# Mutating a minibinder against a heme oxygenase

The target was heme oxygenase from Bauldia litoralis.

Target sequence: MDELRSILRTGTAREHARLDGAIGAGPLDRPEHYRRFLAMHGSVLPTLERRLEAAGIGALLPDWHERRRRMALAADLAALGISVIGDEAVDLGPDETSPAAIAGAAYVLEGSRLGGRVLRKTLPDDDRPAPTAFLDHGIGKPLWPTFVDRLATLDLDDAAADRAVLAARGVFAAYERAFQRAARPVAAFAGA

Starting binder: DSLSYFILFWLYDYLFDSYKEQIKKIKKSSSSSSHSSSSSDSKLKEILFKELMKFIKKNSKNGHFSKYSDDTLKKLVKHLIEDVFEDENQ

The two are predicted to dock like this:
């Protein structure tokens, strides 16, 4: 019953390793690296969440309102004075509003929550803590197990499962571009 | 040592499957006694720790974990195990 999740994990392993290599090449335990991490999410997650809502993620995940994180992210960005200019376009592949594309994108978003929980534990716990509404989002709720259960109930044929993988890869690719752009302390978007 | 954001997703996903498999084994071998004790949880955590460290060793040859000290990896694995238990016991 975890066939789709296994297909998603296997089908995104290379993109996962590429993005991990990009982020993992530098330490994320310093304030400037945490700011870069939040800016990376700021250029992908809010727009992607709104696209998924318009495509019907609330029907796929009835508890979606408990999962969306863009408000928590906005609070942290505001608290740190981070202005995120521009959005990374996410290529969700063919049939971007299908349950398959939504499931693939949601897999990456919900999975990123898991990595964030461990990353949260590596931040300093001193008298001047960084804002962590985004990383603390969903603590104490069984969001990953219930997401896994929901994926197991989706009846996707092989072609739809392939489309879910394409959507997930598109989200990873957008995050990779967003992270590389956020690496620059000078305005990375000053192209003209 | 810094922690890699997306490798943690991969490790958690693997650990989640191992946890579910171990729970199935416990339920299959258990007669009618259903409550785990803190001693039973500690035993399961030890099994998962060994399994995840074994998985990490298998994948070290590909360079995925070579930049992390053994102490950092052990702390990471312990954090992931606590996260899985929290997720499954809510």

All structures and binding outcomes here were computed predictions, not measurements.

Round 1. The S4D/L80K/D83E variant, modelled with the target, was seemingly a weaker binder than the starting design, which remained the baseline. It could not be placed confidently. Binder S4, in the opening loop, had hydrogen-bonded to target D20, so an aspartate there may have brought like charges together. In helix 3, L80 had grazed target V118, and D83 had formed a salt bridge with target K121. Any of the changes could have been responsible.

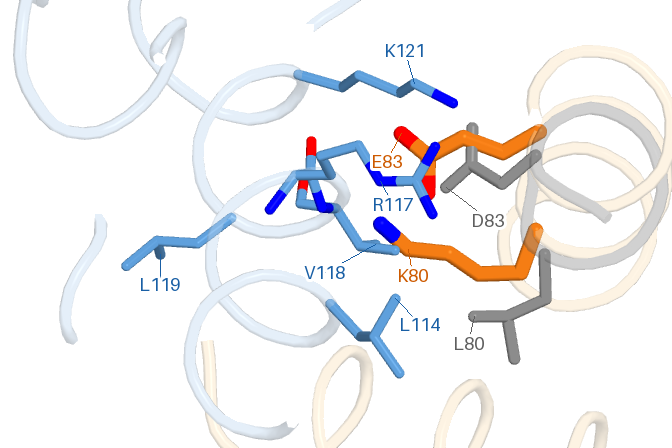
D83E and L80K, laid onto the earlier pose near target R117, V118 and K121, with old side chains gray, new ones orange and target residues blue. In every panel, a dashed line is a polar contact in that particular model; the text goes by what most predictions agree on, which may be fewer bonds.

Round 2. Relative to the baseline, L3G/Y14Q was predicted to favor complex formation, and it became the new baseline. Loop residue L3 had no steady contact, while G3 just brushed target L119. In helix 1, Y14 and Q14 both only skimmed target R9. Elsewhere, binder D83 gained a salt bridge to target R117 and binder H79 settled against target V118. The benefit may have been indirect, and it could not be assigned to either mutation.

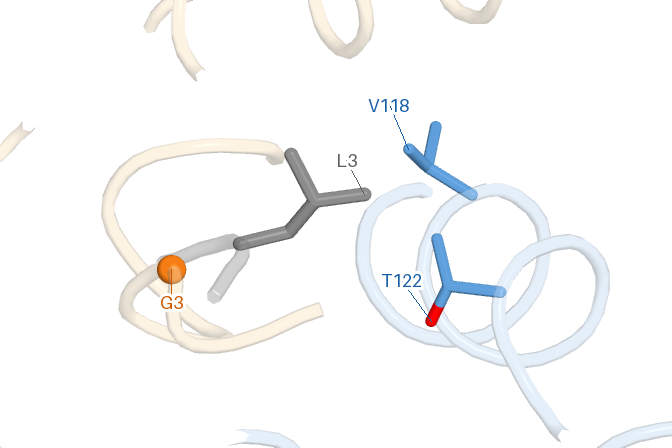
L3G, shown with target V118 and T122.

Round 3. I'd call D83N a predicted loser for binding, and the baseline stood. Binder D83 had bridged target R117 and K121, whereas the asparagine variant had no reliable pose. Asparagine keeps the size of aspartate but drops its charge, which suggests that charge mattered between these basic residues.

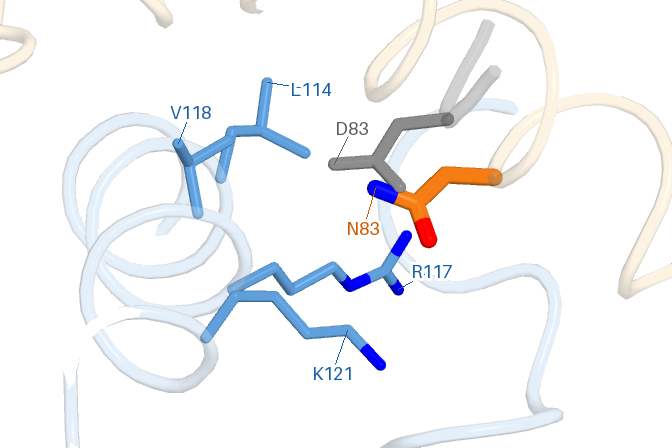
D83N beside target R117 and K121.

Round 4. The modelled D13N/L80R variant appeared to bind more weakly and was set aside. Its position on the target was uncertain. In helix 1, binder D13 had formed salt bridges with target R5 and R9 and a hydrogen bond with target Y107, while L80 had rested on target V118. Neutralizing D13 was a plausible cost, but so was putting a charge against valine.

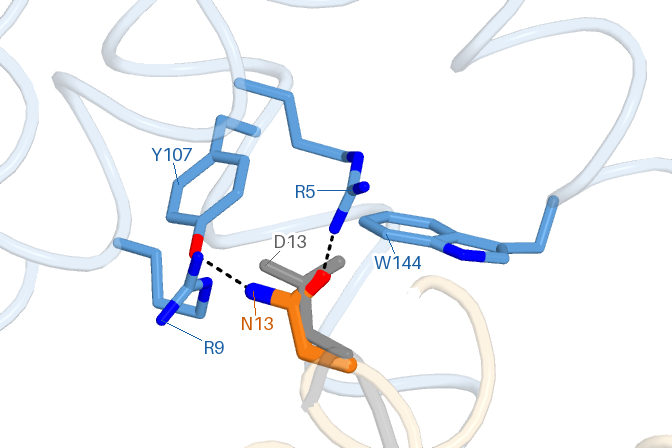
D13N among target R5, R9, Y107 and W144.

Round 5. Y12F seemed to disfavor the predicted complex, so the baseline was kept. Binder Y12, in helix 1, had lain against target L114 and W144, and removing its hydroxyl left no convincing pose. That hydroxyl had no identified hydrogen bond to the target, so the contacts did not explain the loss.

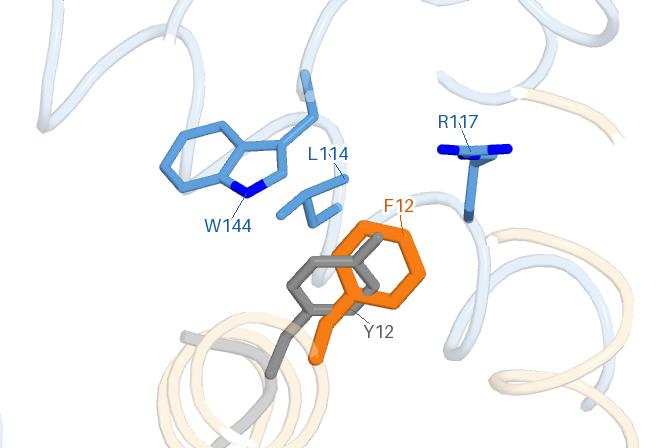
Y12F near target L114, R117 and W144.

Round 6. Y12F/E82D counted as a loss for predicted binding and was dropped. Again the binder could not be placed with confidence. E82, in helix 3, had no lasting target contact, and shortening it did not rescue the change at binder position 12.

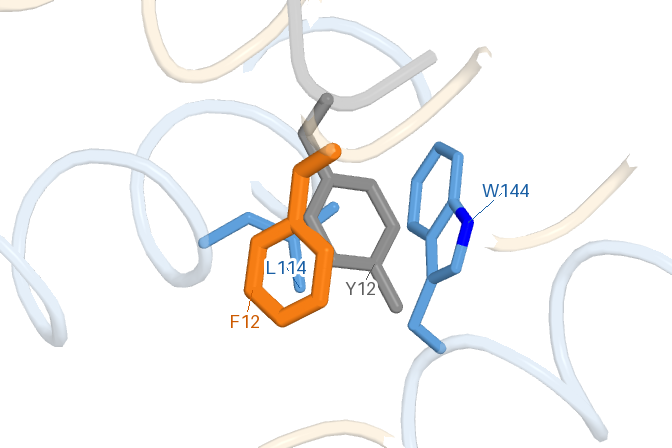
Y12F with target L114 and W144.

Round 7. In the model, D1E looked about the same as a binder, and the baseline did not change. The terminal aspartate had brushed target G26, P27 and L119; glutamate brushed G24, A25 and P27. Binder Y68 also gained contact with target A25. This loosely attached tip seemed to accept either acid.

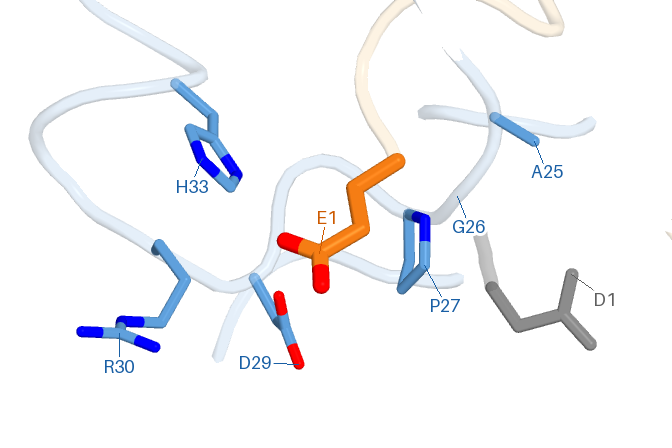
D1E near target A25, G26 and P27, with the old binder laid onto the new pose.

Round 8. Compared with the baseline, L8Y was expected to hinder complex formation, and it was discarded. Binder L8, in helix 1, had nestled against target G115, V118 and L119. Tyrosine gave no dependable pose, perhaps because its larger, polar-tipped ring fitted this nonpolar patch poorly.

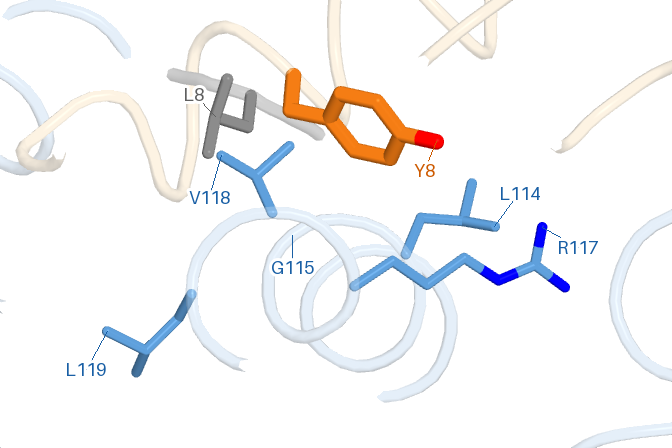
L8Y against target G115, V118 and L119.

Round 9. I'd call Y5E a big winner for predicted binding, and it became the baseline. In helix 1, binder Y5 had packed against target F37, H41, S112, G115, G116 and L119, hydrogen-bonding to H41, R69 and S112. Glutamate kept most of the packing, but of those hydrogen bonds only the one to H41 survived. Binder S4 gained a backbone hydrogen bond to target D20, while S2 lost contact with target P27. A slimmer, acidic side chain may have suited the pocket better, though the contacts alone did not account for so large a gain.

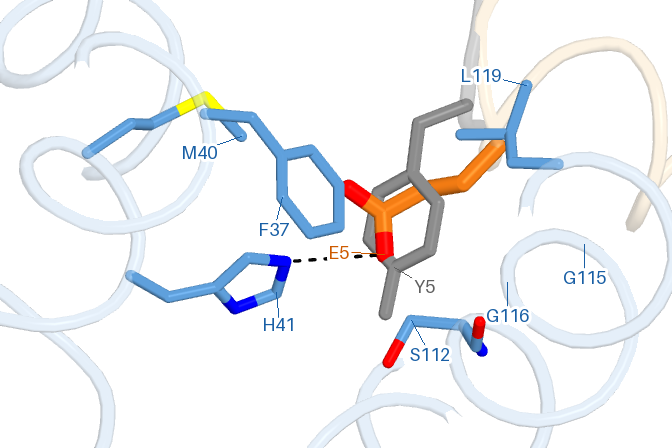
Y5E among target F37, H41, S112 and G115.

Round 10. Modelled in the complex, E5H was apparently a weaker binder, so E5 stayed. Histidine touched the same target residues and also hydrogen-bonded to H41, although binder K67 lost its salt bridge to target D20. With glutamate ahead of both tyrosine and histidine, I inferred a preference for negative charge or a flexible chain over a ring.

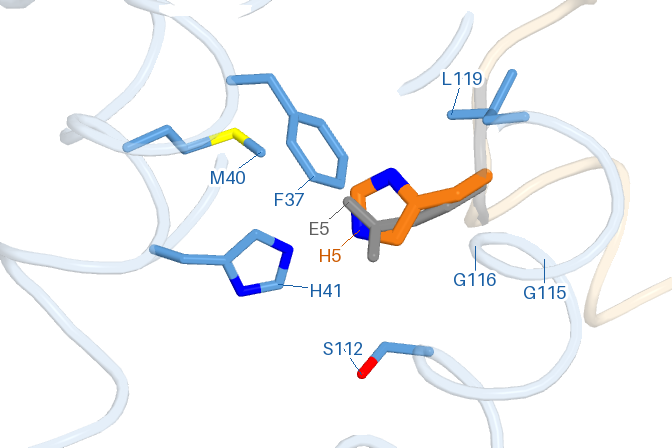
E5H with target F37, H41, S112 and G115.

Round 11. F9T/L80F/Q90E was predicted to strongly disfavor complex formation and was not kept. No trustworthy pose emerged. Binder F9, in helix 1, had sat among target H16, Y107, G111 and W144, a largely aromatic site that threonine would probably underfill. However, L80 had touched target V118 and the terminal Q90 had touched target G140, so F9T could not be singled out.

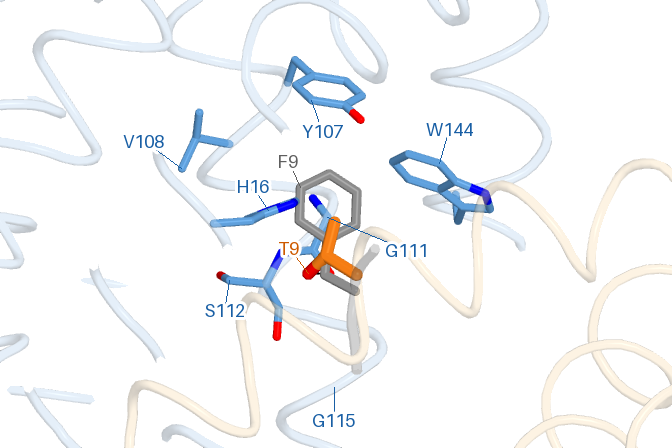
F9T amid target H16, Y107, G111 and W144.

Round 12. Y12F/D41V was a heavy loser for predicted binding, leaving the baseline in place. This time F12 could be placed, and it met target L114 and W144 just as tyrosine had. Binder position 41, in helix 2, made no steady contact before or after. Elsewhere, binder S4 lost its packing and hydrogen bonds with target D20. That may have contributed, but how either mutation would cause it was unclear.

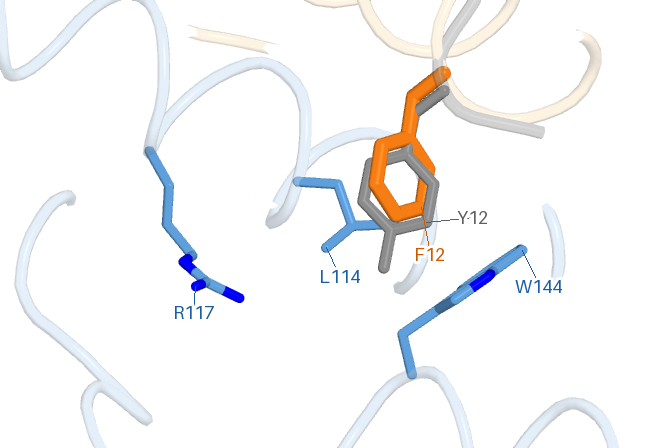
Y12F alongside target L114, R117 and W144.

Round 13. The W10Y/K67R/L76Y variant was seemingly a stronger binder in the model and took over as the baseline. In helix 1, Y10 preserved tryptophan's packing on target R9, A13 and H16. Loop residue R67 kept lysine's salt bridge to target D20 and added a hydrogen bond to the backbone of target G24, in keeping with arginine's extra donor groups. In helix 3, Y76 packed against target V118, which leucine had only grazed. These additions may have helped, though no mutation was tested alone.

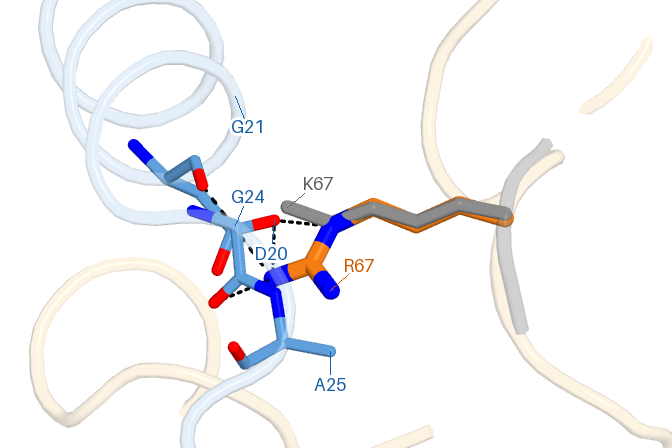
K67R near target D20, G21, G24 and A25.

Round 14. Against that baseline, F16Y/H64W seemed to favor the predicted complex and was carried forward. In helix 1, Y16 stayed on target W144 and V148 but lost phenylalanine's contact with target R5. Loop residue H64 had touched target A17, whereas W64 spread across A13, R14 and A17. The broader ring offered a plausible explanation, but the credit belonged to the pair.

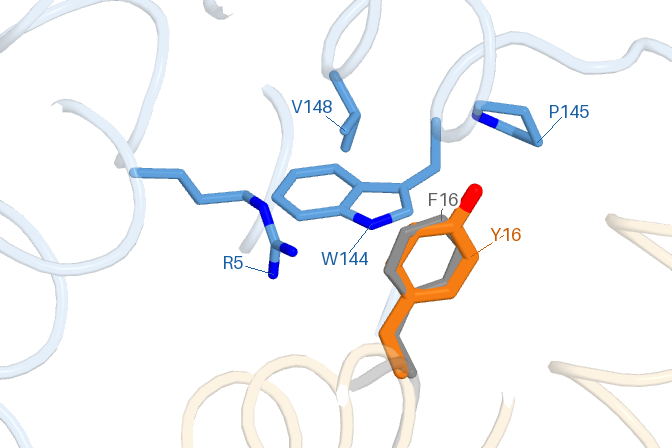
F16Y with target R5, W144, P145 and V148.

Round 15. I'd call L8S/Y16F/D87Y a major loser for predicted binding, and the baseline held. The variant had no credible pose. Binder L8 had packed on target V118 and L119, Y16 on target W144 and V148, and D87, in helix 3, had formed a salt bridge with target R117. Shrinking the leucine and removing the acid both looked costly, although the effects could not be separated.

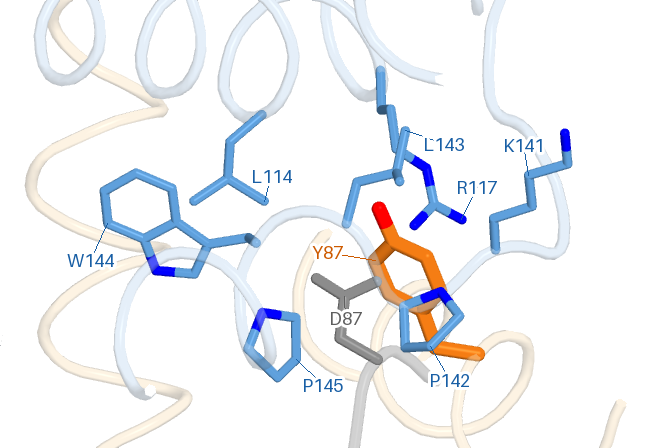
D87Y near target R117, W144 and P145.

The best design came from round 14 and carried L3G/Y5E/W10Y/Y14Q/F16Y/H64W/K67R/L76Y. It had a confidently modelled interface and was predicted to bind far better than the start.

Final binder: DSGSEFILFYLYDQLYDSYKEQIKKIKKSSSSSSHSSSSSDSKLKEILFKELMKFIKKNSKNGWFSRYSDDTLKKYVKHLIEDVFEDENQ

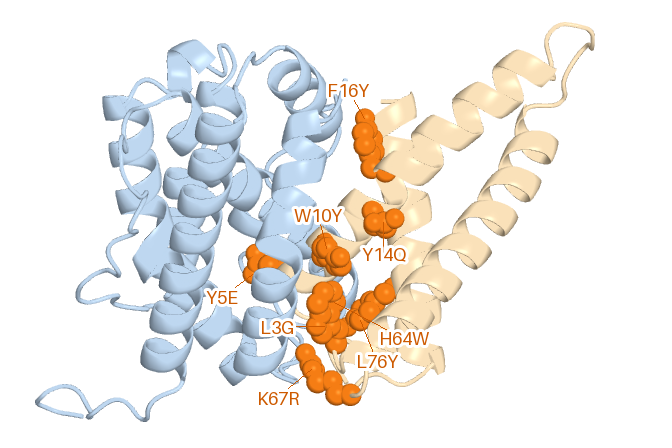
The whole final complex, with the target pale blue, the binder pale orange and side chains that differ from the start as orange spheres.

The predictions favored an interface carried by binder helix 1. The best-supported choices were glutamate at position 5 beside target H41, leucine at 8 against target V118 and L119, and tyrosine at 12 against target L114 and W144. Aromatics at binder positions 6, 9, 10 and 16 supplied further packing, though none was tested in isolation.

Around that core, the models favored acids facing the target's basic residues: binder D13 and D17 at R5 and R9, D83 at R117 and K121, and D87 at R117. Only D83 was changed alone. The best design also met target D20 with S4 and R67, covered target V118 with Y76 and L80, and laid W64 across target A13, R14 and A17.

The predictions argued against tyrosine or histidine at binder position 5, tyrosine at 8, phenylalanine at 12 and asparagine at 83. More tentatively, since the evidence came from combined mutations, they discouraged an acid at 4, shrinking 8 or 9, neutralizing 13 or 87, and replacing L80.